The target is a thioesterase domain-containing protein from Alphaproteobacteria, and the binder is a 126-residue nanobody. The site spans a helical surface near the target's N-terminus, an adjacent strand and nearby loops.

Target sequence: MSSEYERLLRETAAAIPYLAFLGIRFETAGNELTGVLPYAPDLIGNPLIPALHGGVTAAFLEVTAITGLVWSGLRQGVIAVQAPVILPKTIDLTIDYLRPGTARDAFARARINRSGRRYASVHVEAWQDEPDRPFAQATGHFLMQRG

Starting nanobody: DVQLVESGGGLVQAGGSLRVSCAASGRTLSYYDFGWFRQAPGKEREFVAAINWGRGNTYYADSVKGRFTISRDSAKNTVYLQMNSLKPEDTAVYYCAATSNIFISSPFRADEQDYWGQGTQVTVSS

Co-folded model of the target and the binder:
């Protein structure tokens, strides 16, 4: 995989305080980008289950969607391969909490429904055991920025 | 920019303990994973341990799990590696390193570190 796209994504994402605050990370395999939320006790919202905080899950889904758009845009030449990369802006995010996220690492993957010059629609799912059994999902719409 | 300065290396007998320190300076240390790599003569640098500054998550190479502990002190901007039950094969120059905390694999890969210290020698005699 091209290290230039990974380097640009790394530099861009390092400027997002929420990634550092939540500990959100990414893994690349070929063209695929996977979000990773390493477990930490302070990510729990309901300590009795225990269950991941719904707001943490929402932020994880949103960040994964935005990063997926940047990754795809860089690889497809829609976003210029030069720093700094201008991030898409969230217009909306509709979240379905399908079941509690448990006290374990979580993973997420975005699928781009449509991506135009100004607007994009993304579906993103989060799972812990199997990718086809998500505990949360979202559809979001984003304003694509031009450099 | 992040600057890294190691200290605390030395000679220790097998079975002994030693703590090495890495003083970090720069802005926004919470955006980085910090770690230790080591290089024995004639070998490539290898991953030893890493810690996410902000979240505190820790990671270890299999060869050191249960013997080494990585930690950080936010007040002193310092990363520590406590090395217990040392073996002669732990002899190496130990390097502190930092990489942005974006890719989960980056802390483990010597070629993905953004900053390096100068290294500190640890020698374990039999």
């Amino acid at each position: 995989m091209s290290s230039e796209y990974e380097r640009l994504l790394r530099e861009t994402a390092a400027a997002i305080p929420y990634l550092a605050f939540l500990g959100i990370r990414f893994e690349t395999a070929g063209n695929e980008l996977t979000g990773v939320l390493p477990y930490a006790p302070d990510l729990i919202g309901n300590p009795l289950i225990p269950a991941l905080h719904g707001g943490v899950t929402a932020a994880f889904l949103e960040v994964t969607a935005i990063t997926g758009l940047v990754w795809s845009g860089l690889r497809q030449g829609v976003i210029a391969v030069q720093a700094p990369v201008i991030l898409p802006k969230t217009i909306d995010l509709t979240i379905d909490y399908l079941r509690p996220g448990t006290a374990r690492d979580a993973f997420a993957r975005a699928r781009i429904n449509r991506s135009g010059r100004r607007y994009a629609s993304v579906h993103v799912e989060a799972w812990q055991d199997e990718p086809d059994r998500p505990f949360a999902q979202a559809t979001g719409h984003f304003l694509m920025q031009r450099g | 920019d992040v600057q890294l300065v190691e200290s605390g290396g030395g000679l220790v007998q097998a079975g002994g303990s030693l703590r090495v320190s890495c003083a970090a300076s720069g802005r926004t240390l919470s955006y980085y994973d910090f770690g230790w790599f080591r290089q024995a003569p004639g070998k490539e640098r290898e991953f030893v341990a890493a810690i996410n500054w902000g979240r505190g998550n820790t990671y270890y190479a299999d060869s050191v799990k249960g013997r080494f502990t990585i930690s950080r002190d936010s007040a002193k901007n310092t990363v520590y590696l406590q090395m217990n039950s040392l073996k002669p094969e732990d002899t190496a120059v130990y390097y502190c390193a930092a990489t942005s905390n974006i890719f989960i694999s980056s802390p483990f890969r010597a070629d993905e570190q953004d900053y390096w210290g100068q290294g500190t020698q640890v020698t374990v005699s039999s």

Residues are numbered sequentially along each chain, with no antibody numbering scheme. All structures and binding outcomes here are computed rather than measured.

At the start, the nanobody's CDR3 lies against the target's helix around R10 and its strand around F26. CDR1 meets the target's A20 and R25, while CDR2 reaches F21 and D42. Each trial makes one substitution in the parent sequence, meaning the best design so far.

The first trial is F103L in CDR3, where the phenylalanine rests against the target's E6, L9, R10, F26 and T28. Predicted affinity increases, and L103 is carried forward. Leucine keeps only E6, R10 and F26, but the binder's S100 gains a hydrogen bond to the R10 backbone and its I102 gains contact with F26. A few other contacts lapse, including the binder's N57 hydrogen bond to the target's Y39. A smaller hydrophobic side chain may let the loop settle better.

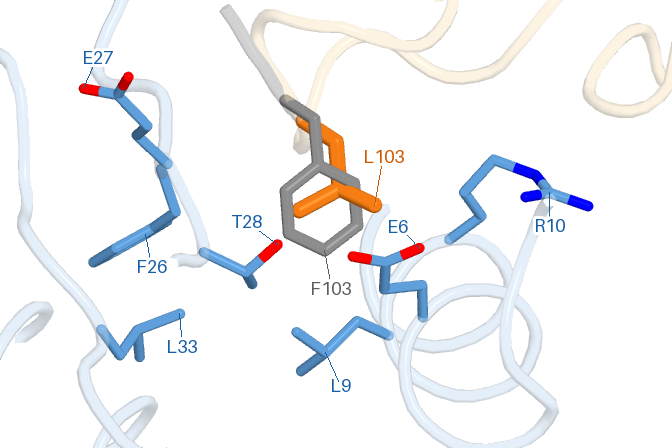
F103L near the target's E6, R10 and F26, with the old side chain in gray, the new one in orange and target residues in blue. Throughout, dashed lines are the polar contacts of just the one model drawn; the text counts only contacts that most of the models share.

Next comes R55L in CDR2. The arginine forms a salt bridge with the target's D42, hydrogen bonds to the F21 backbone and touches G23. Predicted affinity decreases sharply, and no reliable binding pose emerges. Leucine can supply neither polar interaction, which probably costs CDR2 its anchor.

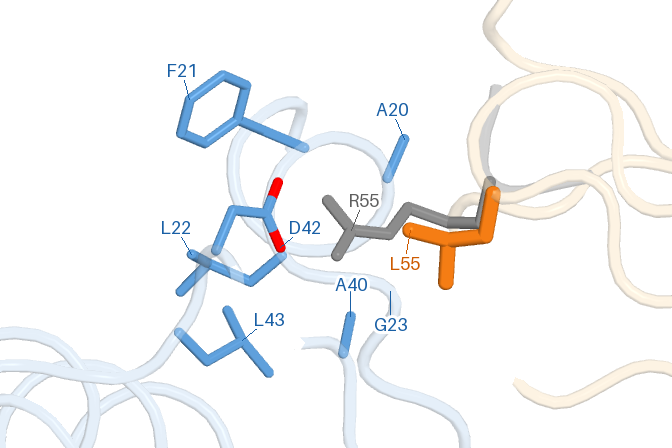
R55L overlaid on the parent's pose, near the target's F21, G23 and D42.

I102L alters a CDR3 residue that nestles among the target's L9, R10, A13, L19 and F26 and shares a backbone hydrogen bond with F26. The result is a decrease in predicted affinity. Leucine retains the hydrogen bond and most neighbors but loses L19, suggesting that isoleucine's branching fits this hydrophobic patch better.

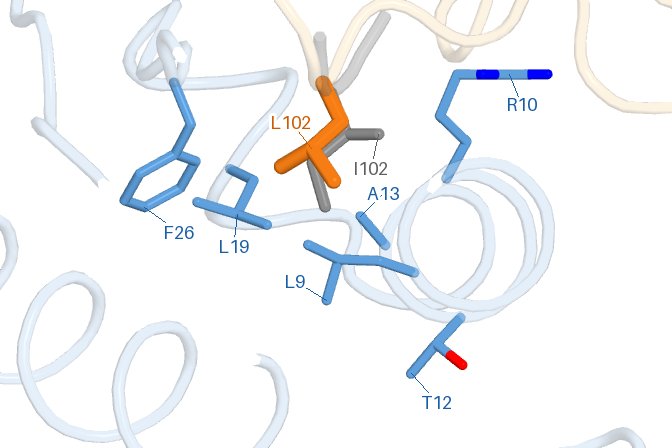
I102L among the target's L9, R10, A13, L19 and F26.

R109I replaces a CDR3 arginine that lies against the target's M1 and hydrogen bonds to its backbone. Predicted affinity decreases steeply, with no dependable pose. Isoleucine cannot make that side-chain bond, though a contact with a chain end seems a thin explanation for so large an effect.

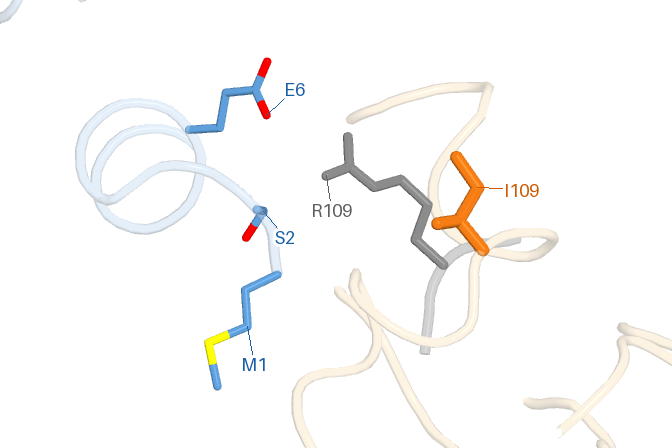
R109I near the target's M1, S2 and E6.

In I104R, the original CDR3 isoleucine contacts the target's R25, F26 and V36, and its backbone hydrogen bonds with F26. A large decrease in predicted affinity follows, and the binder cannot be placed with confidence. Arginine likely disrupts the nonpolar packing while bringing a positive charge close to R25.

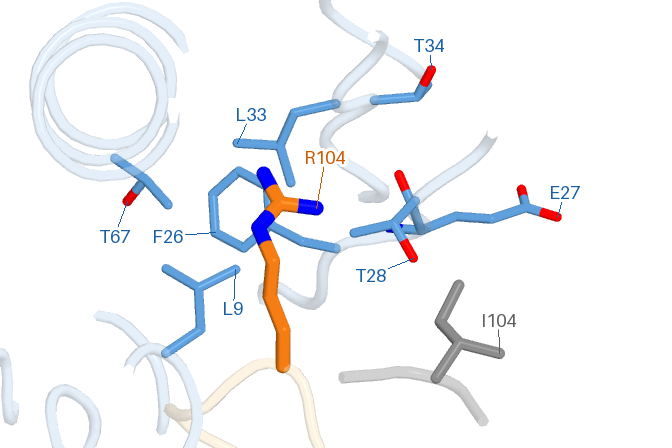
I104R overlaid on the parent's pose, near the target's F26, E27 and T28.

P107F changes a CDR3 proline that only grazes the target's R25. Predicted affinity decreases greatly, leaving no convincing pose. The contacts do not explain this, but proline restricts the backbone and may help hold the loop in shape.

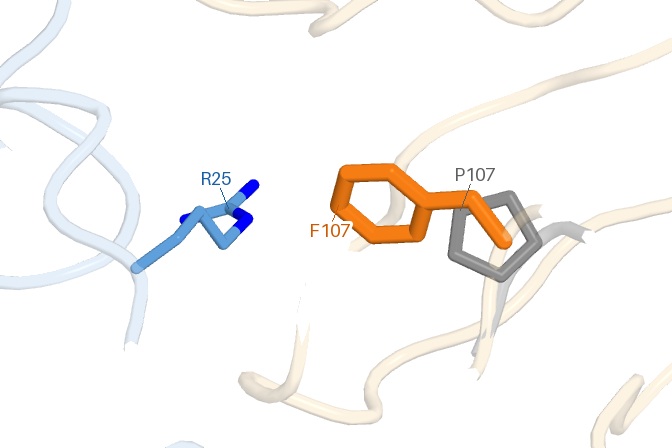
P107F beside the target's R25.

L103S returns to the leucine lying against the target's E6, R10 and F26. Here predicted affinity decreases sharply, and the pose becomes uncertain. Serine is probably too small and polar to cover the surface that either leucine or phenylalanine covers.

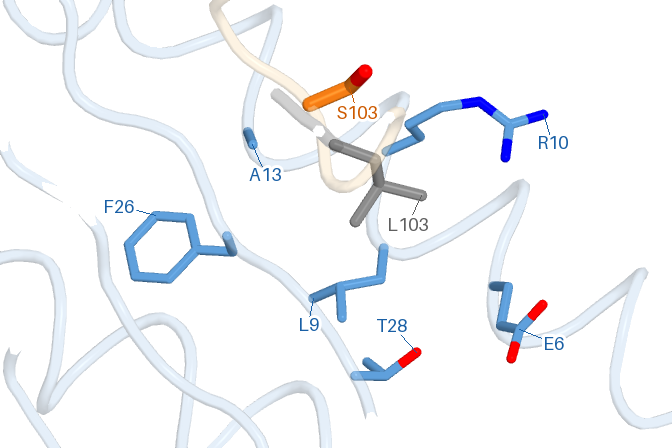
L103S near the target's E6, R10 and F26.

The substitution D33N, in CDR1, involves an aspartate that forms a salt bridge with the target's R25. Predicted affinity decreases by a wide margin, with no trustworthy pose. Asparagine is about the same size but neutral, which points to the charge as the important feature.

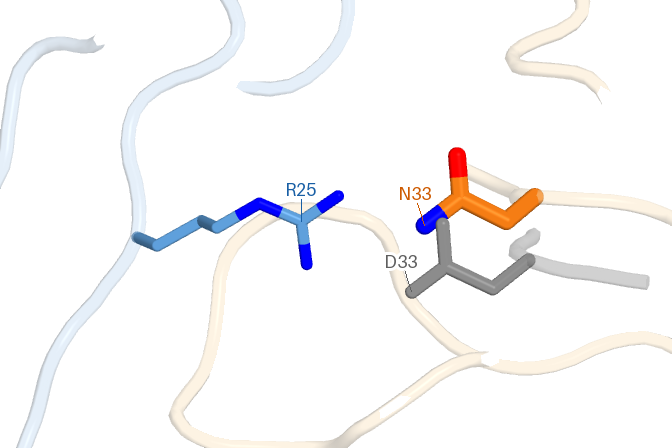
D33N beside the target's R25.

S106D replaces a CDR3 serine in marginal contact with the target's R10. The trial brings a large decrease in predicted affinity and no settled pose. An acid near an arginine might seem favorable, and the contacts offer no clear explanation. The added charge may disturb a loop that already carries several acidic residues.

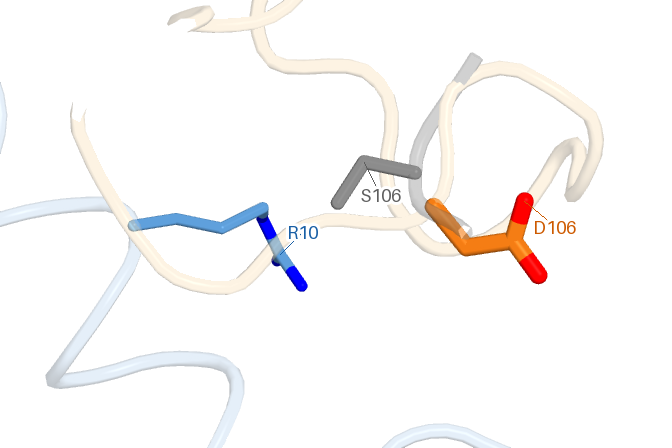
S106D overlaid on the parent's pose, near the target's R10.

N57F changes a CDR2 asparagine that has no consistent target contact in the parent sequence. Predicted affinity increases, so F57 joins L103. The new ring rests on the target's P38, and the binder's Y59 gains a hydrogen bond to R25. Aromatic rings stack well against proline, so the substitution plausibly adds useful packing at little cost.

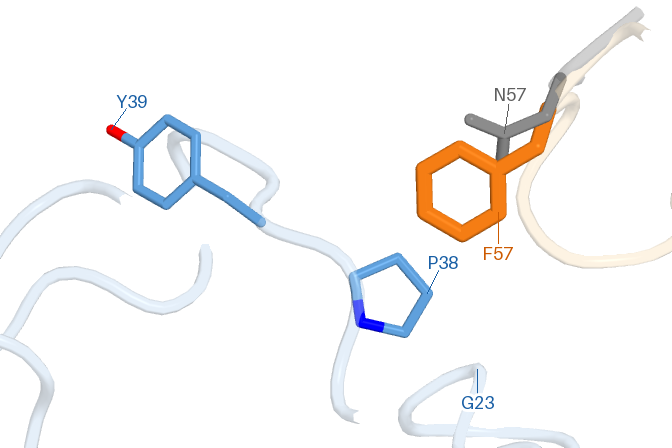
N57F near the target's G23, P38 and Y39.

With I102F, an aromatic ring replaces the isoleucine that contacts the target's L9, R10, A13, L19 and F26. Predicted affinity decreases heavily, and no reliable pose is found. Together with the leucine result, this suggests that the patch selects for shape as well as hydrophobicity.

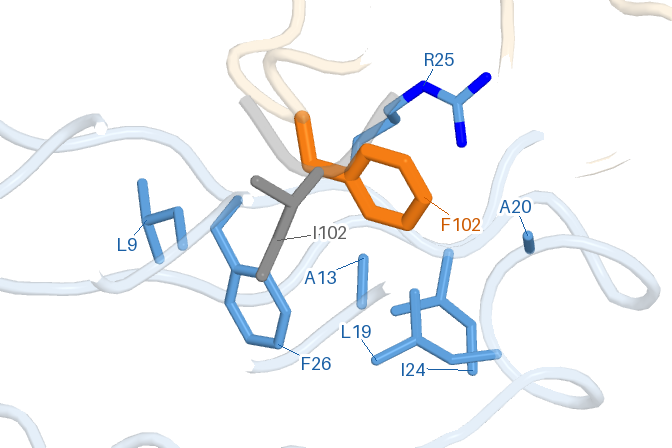
I102F near the target's L9, A13, L19 and F26.

S100W swaps out the CDR3 serine that touches the target's R10 and hydrogen bonds to its backbone. The decrease in predicted affinity is large, and the binder has no well-defined placement. Tryptophan removes the hydroxyl and is probably too bulky to sit so close to the helix.

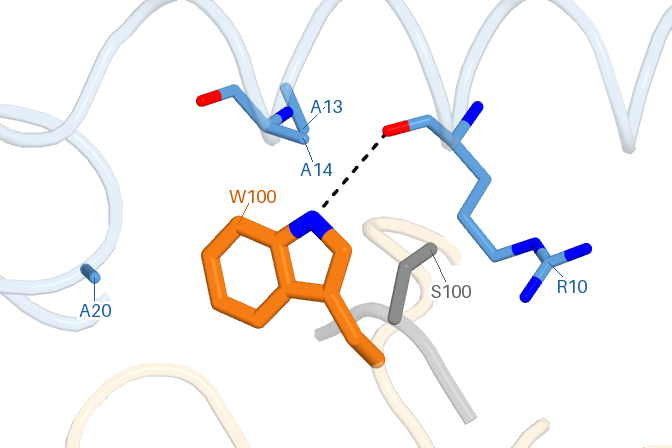
S100W near the target's R10, A13 and A14.

In CDR2, N52S shortens a residue that only brushes the target's R25. Predicted affinity increases, and S52 enters the parent sequence. Serine also makes little contact, but the surroundings shift. The binder's N101 now lies against R25 and its I104 against E27, while its Y31, R55 and Y59 lose contacts with the target's P17, G23 and R25, respectively. The benefit may be indirect, perhaps from extra room around R25.

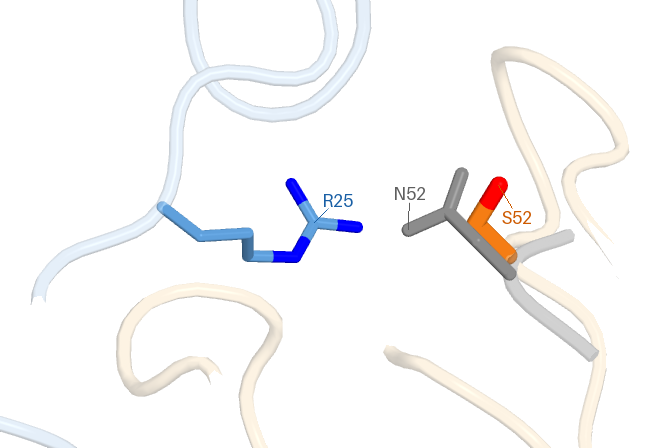
N52S beside the target's R25.

I102F is tried again with S52 present. In this parent sequence, the isoleucine touches the target's L9, R10, A13 and L19 and keeps its backbone bond to F26. Predicted affinity decreases substantially. This time there is a pose to inspect: the ring reaches F26 and T67 but loses L19, and the binder's N101, L103 and I104 lose their packing against R25, R10 and F26, respectively. The larger side chain appears to gain contacts at its neighbors' expense.

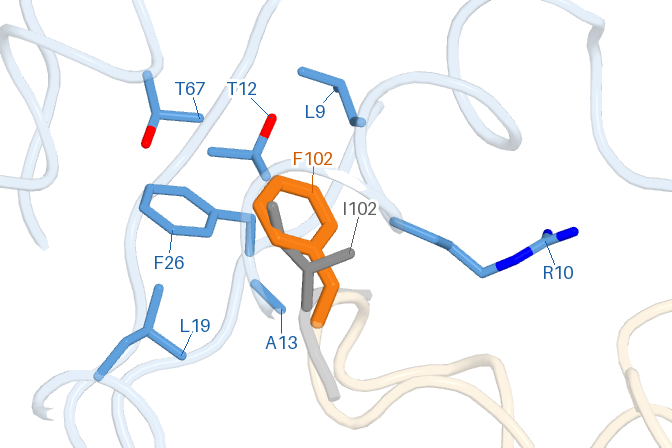
I102F near the target's L9, A13, L19, F26 and T67.

N101P replaces a CDR3 asparagine that contacts the target's L19 and R25 and hydrogen bonds to R25 through its backbone. Predicted affinity decreases sharply. Proline touches only A20, and other losses include the binder's R55 hydrogen bond to F21 and its E112 salt bridge with R10. Proline's rigid ring probably bends the loop out of its preferred shape.

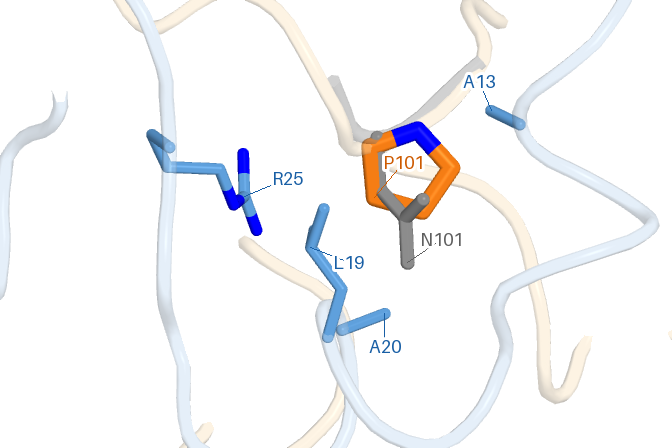
N101P near the target's L19, A20 and R25.

L103Y puts tyrosine in place of the leucine contacting the target's E6, R10 and F26. The outcome is a steep decrease in predicted affinity, without a credible pose. Phenylalanine is accommodated here in the starting design, so the ring alone is unlikely to be responsible. The extra hydroxyl may fit poorly, although the surrounding sequence has also changed.

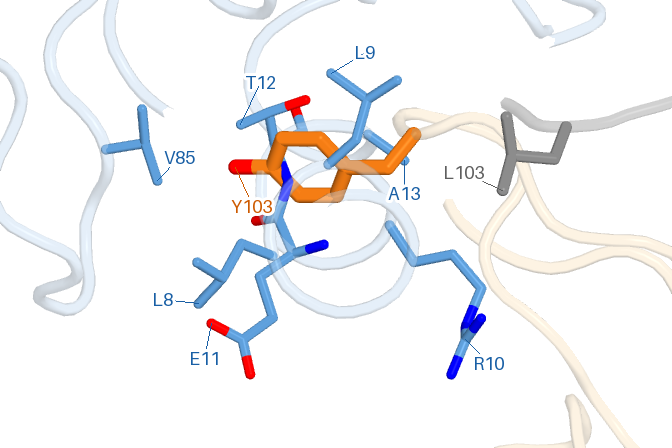
L103Y overlaid on the parent's pose, near the target's L9, R10 and A13.

The best design overall is N52S/N57F/F103L. Its predicted affinity increases greatly over the start, and its interface is modelled with confidence.

Final nanobody: DVQLVESGGGLVQAGGSLRVSCAASGRTLSYYDFGWFRQAPGKEREFVAAISWGRGFTYYADSVKGRFTISRDSAKNTVYLQMNSLKPEDTAVYYCAATSNILISSPFRADEQDYWGQGTQVTVSS

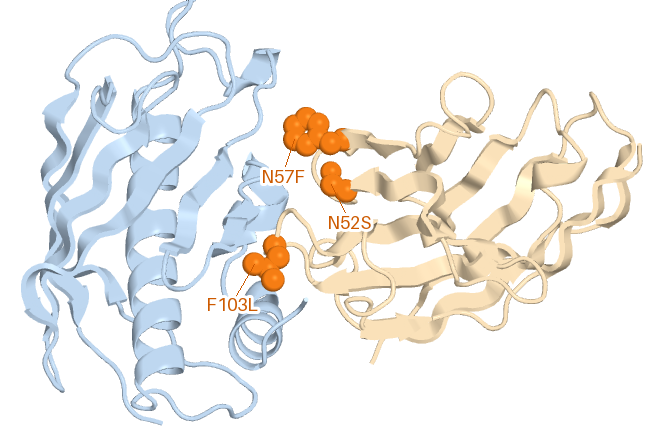
The final complex, with the target in pale blue, the binder in pale orange and the substituted side chains as orange spheres.

For this target, the predictions favor a closely fitted aliphatic stretch in CDR3, with isoleucine at 102, leucine at 103 and isoleucine at 104. These cover the target's L9, A13, L19, F26 and V36, while the backbones of 102 and 104 hydrogen bond with F26. Just before them, a small serine at 100 and asparagine at 101 suit the approach to R10 and R25.

Around that core, the predictions favor complementary charges: the binder's D33 against R25 and its R55 against D42. Its E112 and D114 also pair with R10, though neither is tested. In CDR2, phenylalanine at 57 covers the target's P38 and A40, and serine is preferred to asparagine at 52.

The predictions disfavor neutralizing D33 or R55, adding bulk at 100 or 102, placing proline at 101, and introducing polar or charged side chains at 103 or 104. They also favor keeping the binder's S106, P107 and R109, where substitutions cost far more than the modest contacts would suggest.